# Nanobody recognition of a Cupriavidus antidote protein

The target is a putative addiction module antidote protein from Cupriavidus.

Target sequence: MKDLEYRTFDPARYLDTDEARAAFLADALMDADHPELFAEALAAVARSRGNIAETAQAAGLSTSGLYKILGADSDPKLSTLRALLDVLGVELTIRPKLAH

Starting nanobody (VHH), numbered sequentially rather than by an antibody scheme: DVQLVESGGGLVQAGGSLRLSCAASGFTFSNAIMYWGRQAPGKGREWVSGIILSIGATAYASSVKGRFTISRDNAKNTLYLQMNNLKPEDTALYYCAKAKTLQGKPPTEDSDLYWGQGTQVTVSS

Structure prediction before any mutation:
């Protein structure tokens, strides 16, 4: 009957360390050609940490505001992004681009 | 354009091994969630294995766990499926697939995936 087993292969189930969450977000952020991937990765990381309403409140957002940031077309303000990432247990950092 | 090209299929006796390859292009390979699936004649598609390429997390269908190993070579943009201790019930068209998003939506519909043409694996008794 089923084409696939109905067990979900959900990345949120595997984002169980700060290192995994940071790596997942960093790789998605670096894809300049597909900016929607970062919003999608944020959504997976947010689900991995549990309660969306508590996440929104801690970041200073309404629940609907958080869902908009997690949408594929999102382009949030830097201040909003930093607040959300802090709640999610990761931080932005700046490194020099690798020289040739 | 996402392209996925499978190879490595063939005819093998029960108990044997094969390694399937999936050459991928048209996207940043290390940012993807990818799968192996299979379809036996007259049956629906069956999920076989998945991998989150950025972090290396893997999962397997219970029917193949311990016999099949998903892996990748990010430098070659290539996904692999090592299949050991093959059984006649493993006979199928094997395809690799790429999730359209990182949100982890289950790959329950063709529209949720980019997928290749497949490579035939036939296991004789």
């Amino acid at each position: 009957m089923k084409d696939l087993e109905y067990r979900t292969f959900d990345p949120a189930r595997y984002l169980d360390t700060d290192e995994a969450r940071a790596a997942f977000l960093a790789d998605a952020l670096m894809d300049a050609d597909h900016p929607e991937l970062f919003a999608e990765a944020l959504a997976a990381v947010a689900r991995s940490r549990g309660n969306i309403a508590e996440t929104a409140q801690a970041a200073g957002l309404s629940t609907s505001g958080l869902y908009k940031i997690l949408g594929a077309d999102s382009d949030p303000k830097l201040s909003t992004l930093r607040a959300l990432l802090d709640v999610l247990g990761v931080e932005l950092t700046i490194r020099p681009k690798l020289a040739h | 354009d996402v392209q996925l090209v499978e190879s490595g299929g063939g005819l093998v006796q029960a108990g044997g091994s094969l390694r399937l390859s999936c050459a991928a292009s048209g996207f940043t390979f290390s940012n993807a969630i990818m799968y192996w699936g299979r379809q036996a004649p007259g049956k629906g598609r069956e999920w076989v294995s998945g991998i989150i390429l950025s972090i290396g997390a893997t999962a397997y269908a219970s029917s193949v766990k311990g016999r099949f190993t998903i892996s990748r070579d990010n430098a070659k943009n290539t996904l692999y499926l090592q299949m050991n201790n093959l059984k006649p019930e493993d006979t199928a068209l094997y395809y690799c697939a790429k999730a359209k998003t990182l949100q982890g939506k289950p790959p329950t519909e063709d529209s949720d995936l980019y997928w290749g043409q497949g490579t035939q694996v036939t296991v004789s008794s």

All structures and effects on binding described here are computed predictions, untested by experiment.

## Design 1: Q103R + P107L

Both mutations lie in the binder's CDR3. Q103 rests against target E40 and forms a backbone hydrogen bond with target R47, while P107 touches target L4.

Predicted affinity rises, and this becomes the working design. R103 keeps the glutamine's contacts, reaches target A43 and hydrogen-bonds to the backbone of target L70. L107 only grazes target T8. Arginine's longer reach is a plausible cause, although the two mutations cannot be separated.

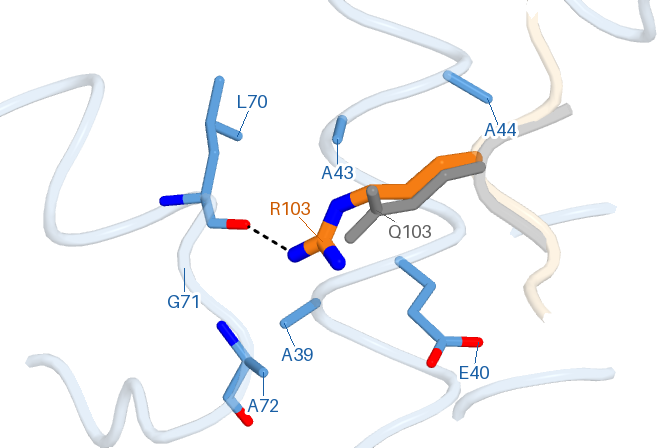
Q103R, with the old side chain in gray, the new one in orange and target residues including E40, A43 and L70 in blue. Only one of the repeated predictions is pictured each time, with dashes for its possible hydrogen bonds; the text follows the consensus of the predictions, so the two can differ.

## Design 2: R103F + K105R

Binder R103 contacts target E40, A43, R47 and L70, whereas nearby K105 merely brushes target F9, D10 and R47.

The pair is expected to hurt binding and is set aside. No reliable binding arrangement emerges. Phenylalanine cannot donate a side-chain hydrogen bond or complement an acidic neighbor, which may contribute.

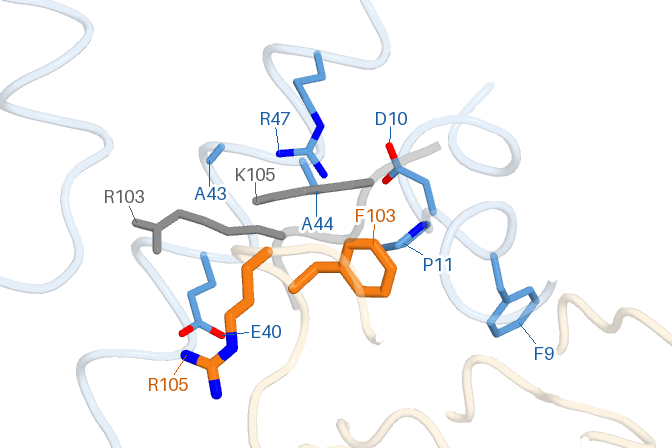
R103F + K105R near target F9, D10, E40 and R47.

## Design 3: I52L + L102H

In CDR2, I52 nestles among target F9, P11, Y14 and F24. In CDR3, L102 lies against target F24, L37 and E40, with a backbone hydrogen bond to the last.

Predicted affinity falls, so the working design stands. The binder shifts, and L52 retains only target Y14 and F24. H102 hydrogen-bonds to the target's F24 backbone and meets D27 and A28. Binder I33 also loses target F9 and P11, suggesting that new polar contacts do not repay the lost nonpolar packing.

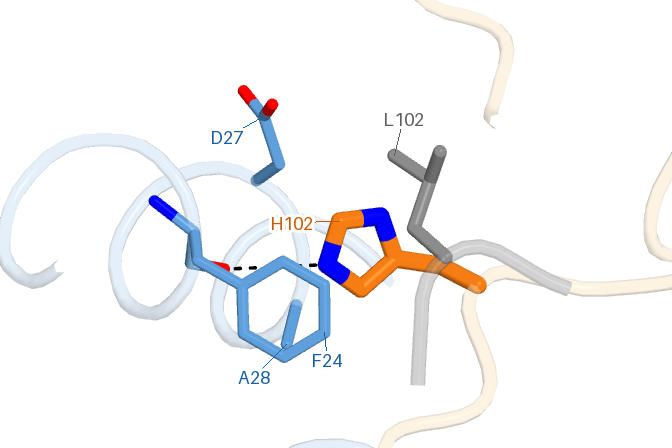
L102H beside target F24, D27 and A28, with the old binder superimposed on the new pose.

## Design 4: G50F + G104P

These mutations replace glycines that make little contact: G50 of CDR2 near target F9, and G104 of CDR3 near target D10, P11 and R47.

Together they are predicted to boost binding, and both join the working design. F50 meets target F9 and Y14, while P104 settles against target D10 and R47. The binder repositions, giving up the contact of A59 with target F9 and the bond of R103 to target R47. Its K105 and L107 gain backbone-to-backbone hydrogen bonds with target F9 and R7, respectively. The phenyl ring probably fills space beside the target's aromatic residues, and proline may steady the loop for backbone pairing.

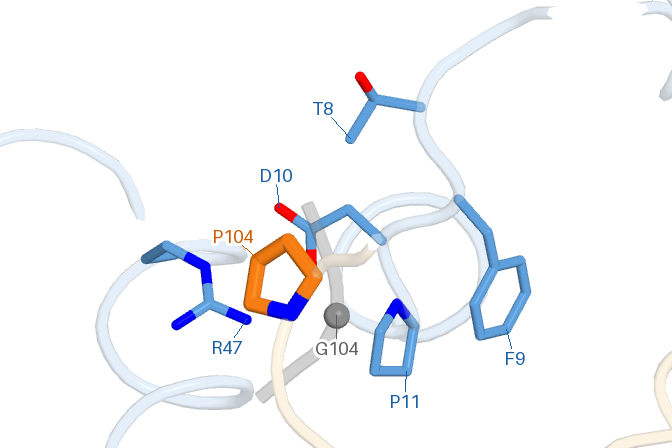
G104P alongside target F9, D10, P11 and R47.

## Design 5: F50Y + P104L

Binder F50, against target F9 and Y14, gains a hydroxyl. P104, against target D10 and R47, becomes leucine.

Predicted affinity falls sharply, and neither mutation is kept. The binder cannot be placed with confidence, so contacts offer no explanation. A buried hydroxyl or a looser loop could be responsible.

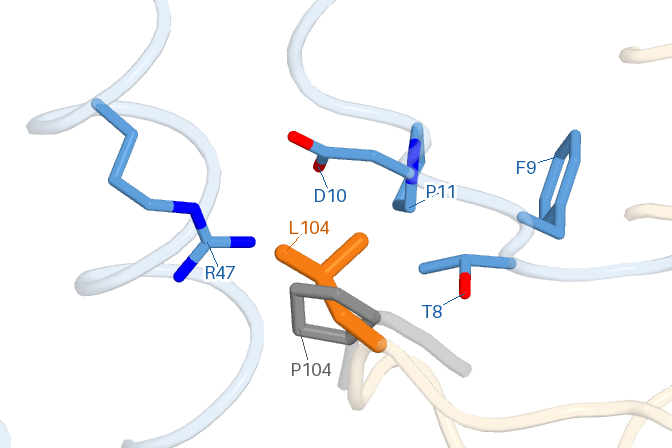
P104L near target F9, D10 and R47.

## Design 6: P104L + L107W

Leucine again replaces the binder proline beside target D10 and R47. Tryptophan replaces L107, which touches target L4, R7 and F9 and pairs with the R7 backbone.

This combination is predicted to diminish binding greatly and is dropped. Both new side chains meet target F9, and L104 also reaches target P11, but the backbone bond to target R7 disappears. In the shifted complex, binder I33 and I52 lose target F9, as though the bulkier CDR3 displaces them.

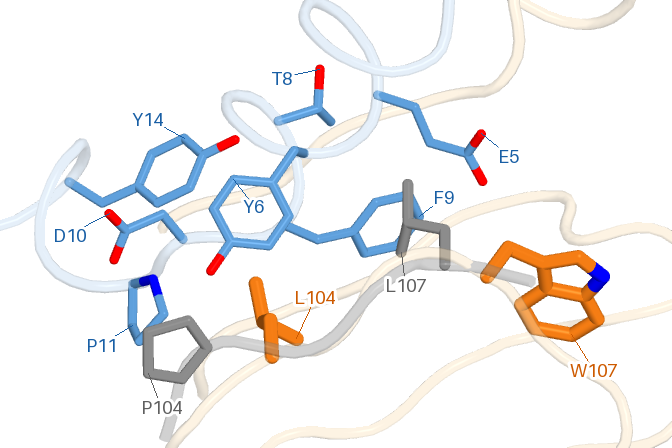
P104L + L107W with target Y6, T8, F9 and P11.

## Design 7: N31R + F50W

N31 of the binder's CDR1 touches target D27 and hydrogen-bonds to target D31. Binder F50 sits against target F9 and Y14.

Predicted affinity falls, leaving the working design unchanged. R31 contacts target D27, M30 and D31 and bonds to the D27 backbone. W50 adds contact with target L4 and a hydrogen bond to target Y14. However, binder T28 loses its bond to target D31, and CDR3 loses some packing. Accommodating the larger residues may cost more than they contribute.

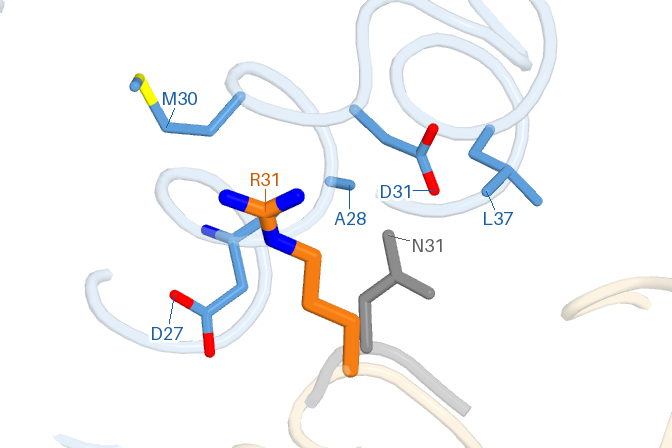
N31R among target D27, M30, D31 and L37.

## Design 8: S54G + I55L

In CDR2, S54 leans on target D27, and I55 covers target Y14, A20 and F24.

The mutations are expected to hurt binding and are not retained. G54 scarcely reaches target D27, and L55 keeps target A20 and F24 but misses Y14. A poorer fit to this helical surface is the likely reason.

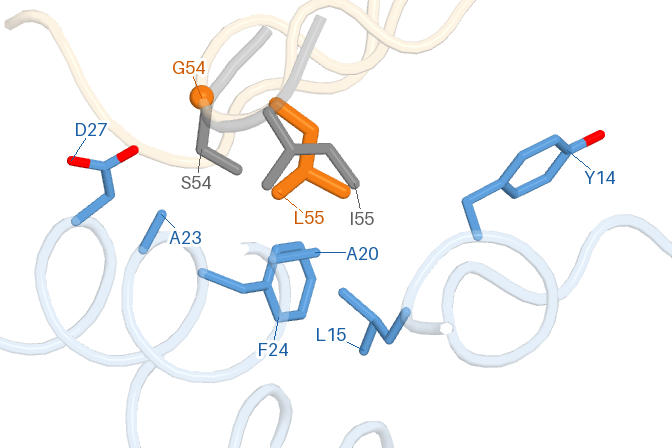
S54G + I55L facing target Y14, A20, F24 and D27.

## Design 9: P104V + P106D

Of these CDR3 prolines, P104 contacts target D10 and R47, while P106 only skims target R7 and T8.

Replacing both is predicted to diminish binding, so the prolines stay. V104 pairs with the backbone of target F9 as binder K105 loses that bond, and D106 forms a salt bridge with target R7. With the binder shifted, R103 leaves target E40 for a salt bridge with target D10, close to the positive target R47. Repulsion and loop rearrangement may outweigh the new ion pairs.

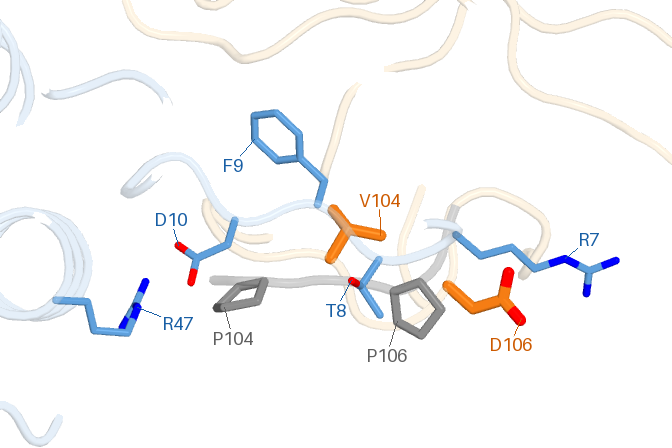
P104V + P106D beside target R7, F9, D10 and R47.

## Design 10: S54G + R103Q

Binder S54, which touches target D27, becomes glycine. R103, which contacts target E40 and bonds to the target's L70 backbone, reverts to glutamine.

Predicted affinity falls steeply, and the design is discarded. G54 makes little contact, and Q103 keeps target E40 but lacks the bond to L70. Design 8 shares S54G and suffers less, which hints that arginine's reach and charge matter.

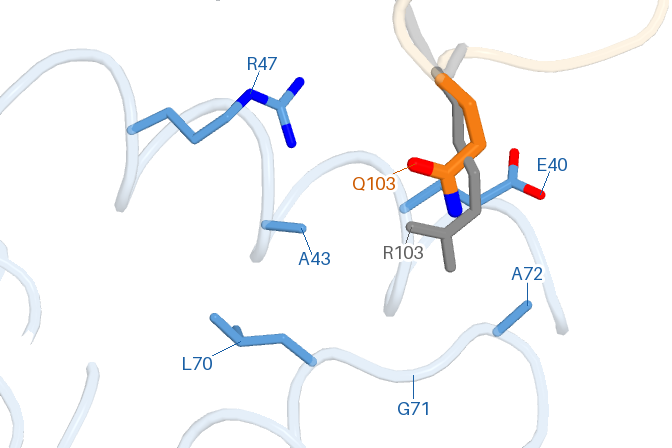
R103Q near target E40, R47 and L70.

## Design 11: S30D + I52F

S30 of CDR1 hardly contacts target D27, whereas binder I52 is surrounded by target F9, P11, Y14 and F24.

The pair is expected to hurt binding severely and is left behind. No dependable complex is predicted. Phenylalanine may overfill the nonpolar site, and aspartate may repel target D27.

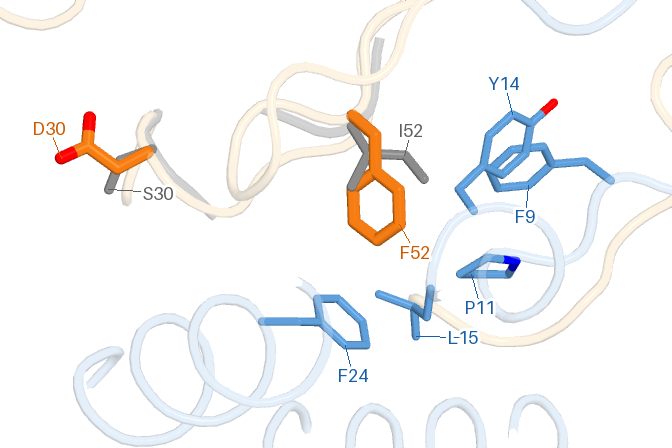
S30D + I52F with target F9, P11, Y14 and F24.

## Design 12: R103F + L107P

Binder R103 engages target E40 and L70. L107 lies along target L4, R7 and F9, pairing with the R7 backbone.

Predicted affinity falls far below that of the working design, which is retained. The binder's placement is uncertain. Proline has no backbone NH and phenylalanine no side-chain donor, so hydrogen bonds could be lost at both positions.

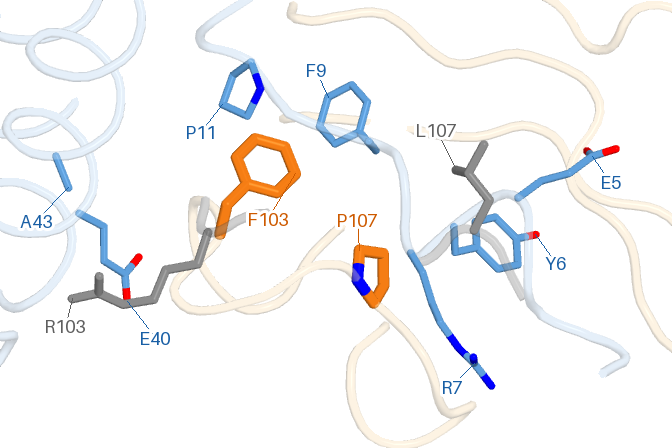
R103F + L107P with target R7, F9, E40 and A43.

## Design 13: P106S + L107E

Polar residues replace binder P106, in slight contact with target R7 and T8, and L107, which rests on target L4, R7 and F9.

The change is predicted to diminish binding markedly and is not adopted. Without a trustworthy pose the cause is conjectural, but glutamate seems ill suited to leucine's largely nonpolar site.

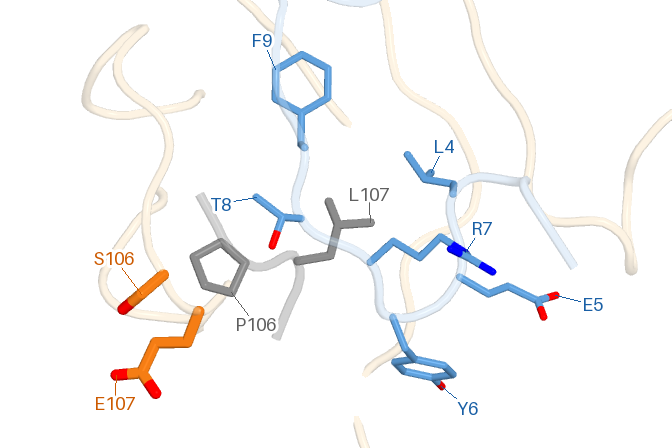
P106S + L107E overlaid on the earlier design's pose, near target L4, R7, T8 and F9.

## Design 14: I55Y + P104A

Binder I55, fitted against target Y14, A20 and F24, grows to tyrosine. P104, beside target D10 and R47, shrinks to alanine.

A large fall in predicted affinity follows, and the working design holds. No convincing pose is found. Tyrosine could crowd the target helix, while alanine could relax CDR3.

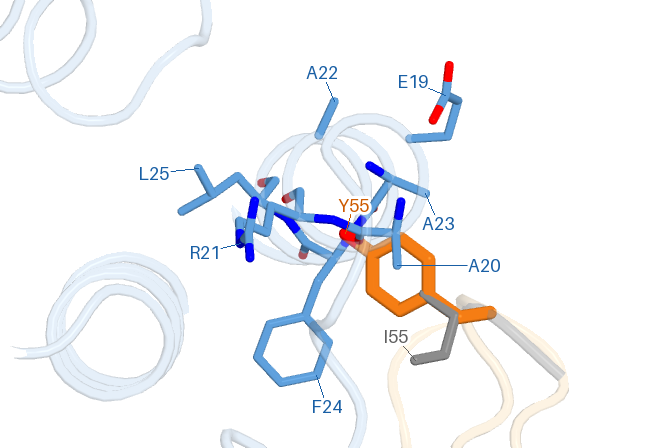
I55Y placed on the earlier design's pose, beside target A20, A23 and F24.

## Design 15: I55T + P104R

The same binder positions now turn polar: I55, on target Y14, A20 and F24, and P104, on target D10 and R47.

These mutations are expected to hurt binding greatly and are dropped. The geometry of the complex is unresolved. Threonine offers less nonpolar surface, and arginine may be repelled by target R47 despite the neighboring aspartate.

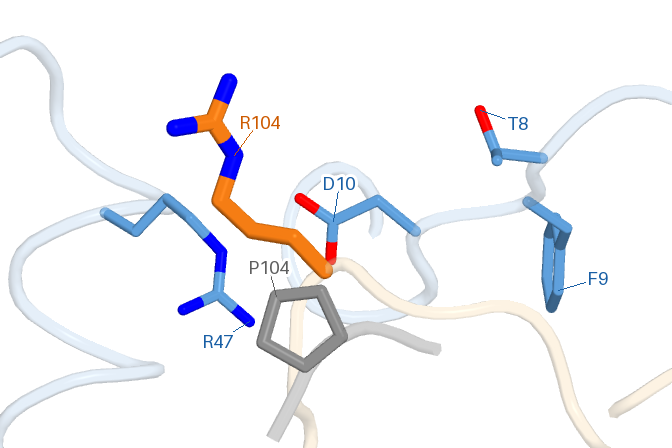
P104R next to target T8, F9, D10 and R47.

## Design 16: L102R + R103F

Binder L102 sits among target F24, L37, E40 and A41, with a backbone hydrogen bond to E40. R103 spans target E40 and L70.

Predicted affinity falls heavily, so neither mutation carries forward. As in the earlier designs containing F103, no reliable pose results. Putting a charge into leucine's mostly hydrophobic site may add to the penalty.

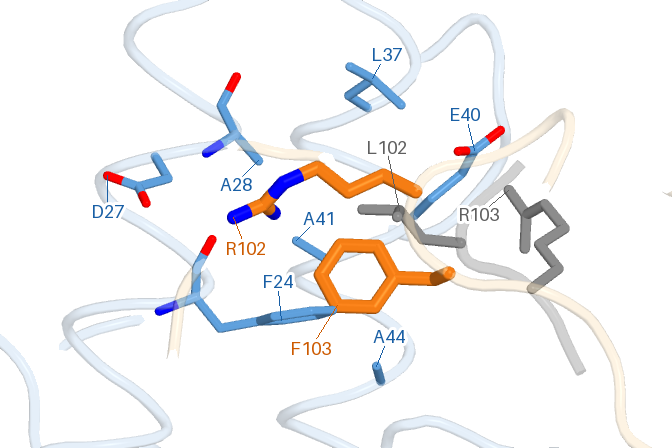
L102R + R103F superimposed on the earlier design's pose, with target F24, L37, E40 and A41.

## Design 17: N31I + P104G

Binder N31 touches target D27 and hydrogen-bonds to target D31. P104, against target D10 and R47, returns to glycine.

The pair is predicted to diminish binding and is set aside. I31 contacts target D27 and A28 but cannot make asparagine's hydrogen bond, and G104 makes only glancing contact. Binder R103 regains its bond to target R47, yet L107 loses target L4 and its pairing with target R7. This fits the idea that proline organizes the loop.

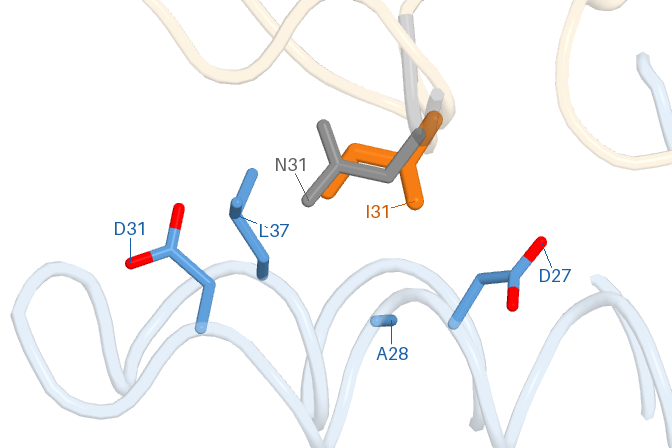
N31I beside target D27, A28, D31 and L37.

## Design 18: Y35F + K105V

Y35 of CDR1 only brushes target F9, while K105 of CDR3 forms a backbone-to-backbone hydrogen bond with that same residue.

Predicted affinity rises substantially, and both mutations enter the working design. F35 now packs against target F9 and V105 preserves the backbone bond, although binder L107 loses target L4. Removing the hydroxyl may let the ring settle into nonpolar surroundings, and β-branched valine may favor an extended backbone suited to pairing. Neither mutation can be credited alone.

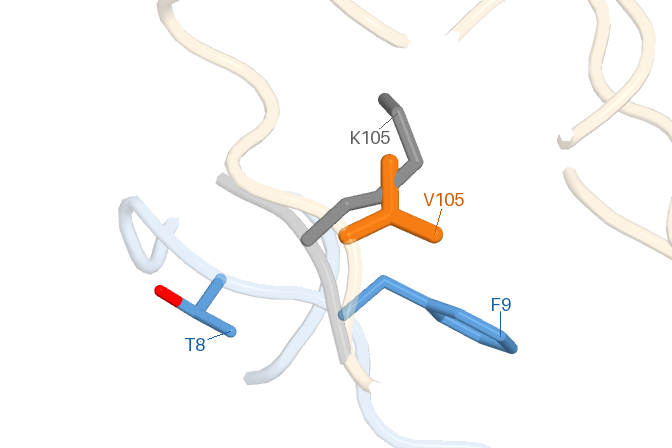
K105V alongside target T8 and F9.

## The final design: Y35F + G50F + Q103R + G104P + K105V + P107L

Design 18 is the best overall, combining its own mutations with those of designs 1 and 4. Its interface is confidently modelled, and its predicted affinity is far above that of the starting nanobody.

Final sequence: DVQLVESGGGLVQAGGSLRLSCAASGFTFSNAIMFWGRQAPGKGREWVSFIILSIGATAYASSVKGRFTISRDNAKNTLYLQMNNLKPEDTALYYCAKAKTLRPVPLTEDSDLYWGQGTQVTVSS

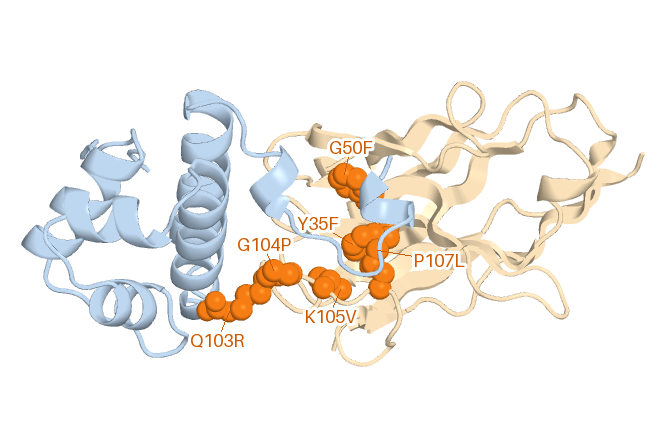
The final complex, with the target in pale blue, the binder in pale orange and side chains that differ from the start as orange spheres.

## What this target wants from a binder

The predictions favor closely fitted nonpolar side chains over target F9, P11, Y14 and F24. Binder I33, F35, F50, I52 and L107 surround target F9, while I55 and L102 cover target F24 and the adjoining helical surface. Phenylalanine appears to suit positions 35 and 50, isoleucine 52 and 55, and leucine 102 and 107.

They also favor a CDR3 that pairs with the target's backbone, through binder V105 to target F9 and binder L107 to target R7. Proline at 104 probably supports this shape, since every design replacing it loses predicted affinity. Polar contacts complete the interface: arginine at 103 reaches target E40 and the L70 backbone, and the small, polar T28 and N31 of the binder hydrogen-bond to target D31.

Because the mutations come in pairs, preferences at single positions remain inferences. On that basis, the predictions argue against larger rings at binder positions 50, 52, 55 and 107, polar or charged residues at 55, 102 and 107, and phenylalanine at 103. They favor preserving the nonpolar fit and backbone pairing over adding hydrogen bonds or salt bridges that disturb them.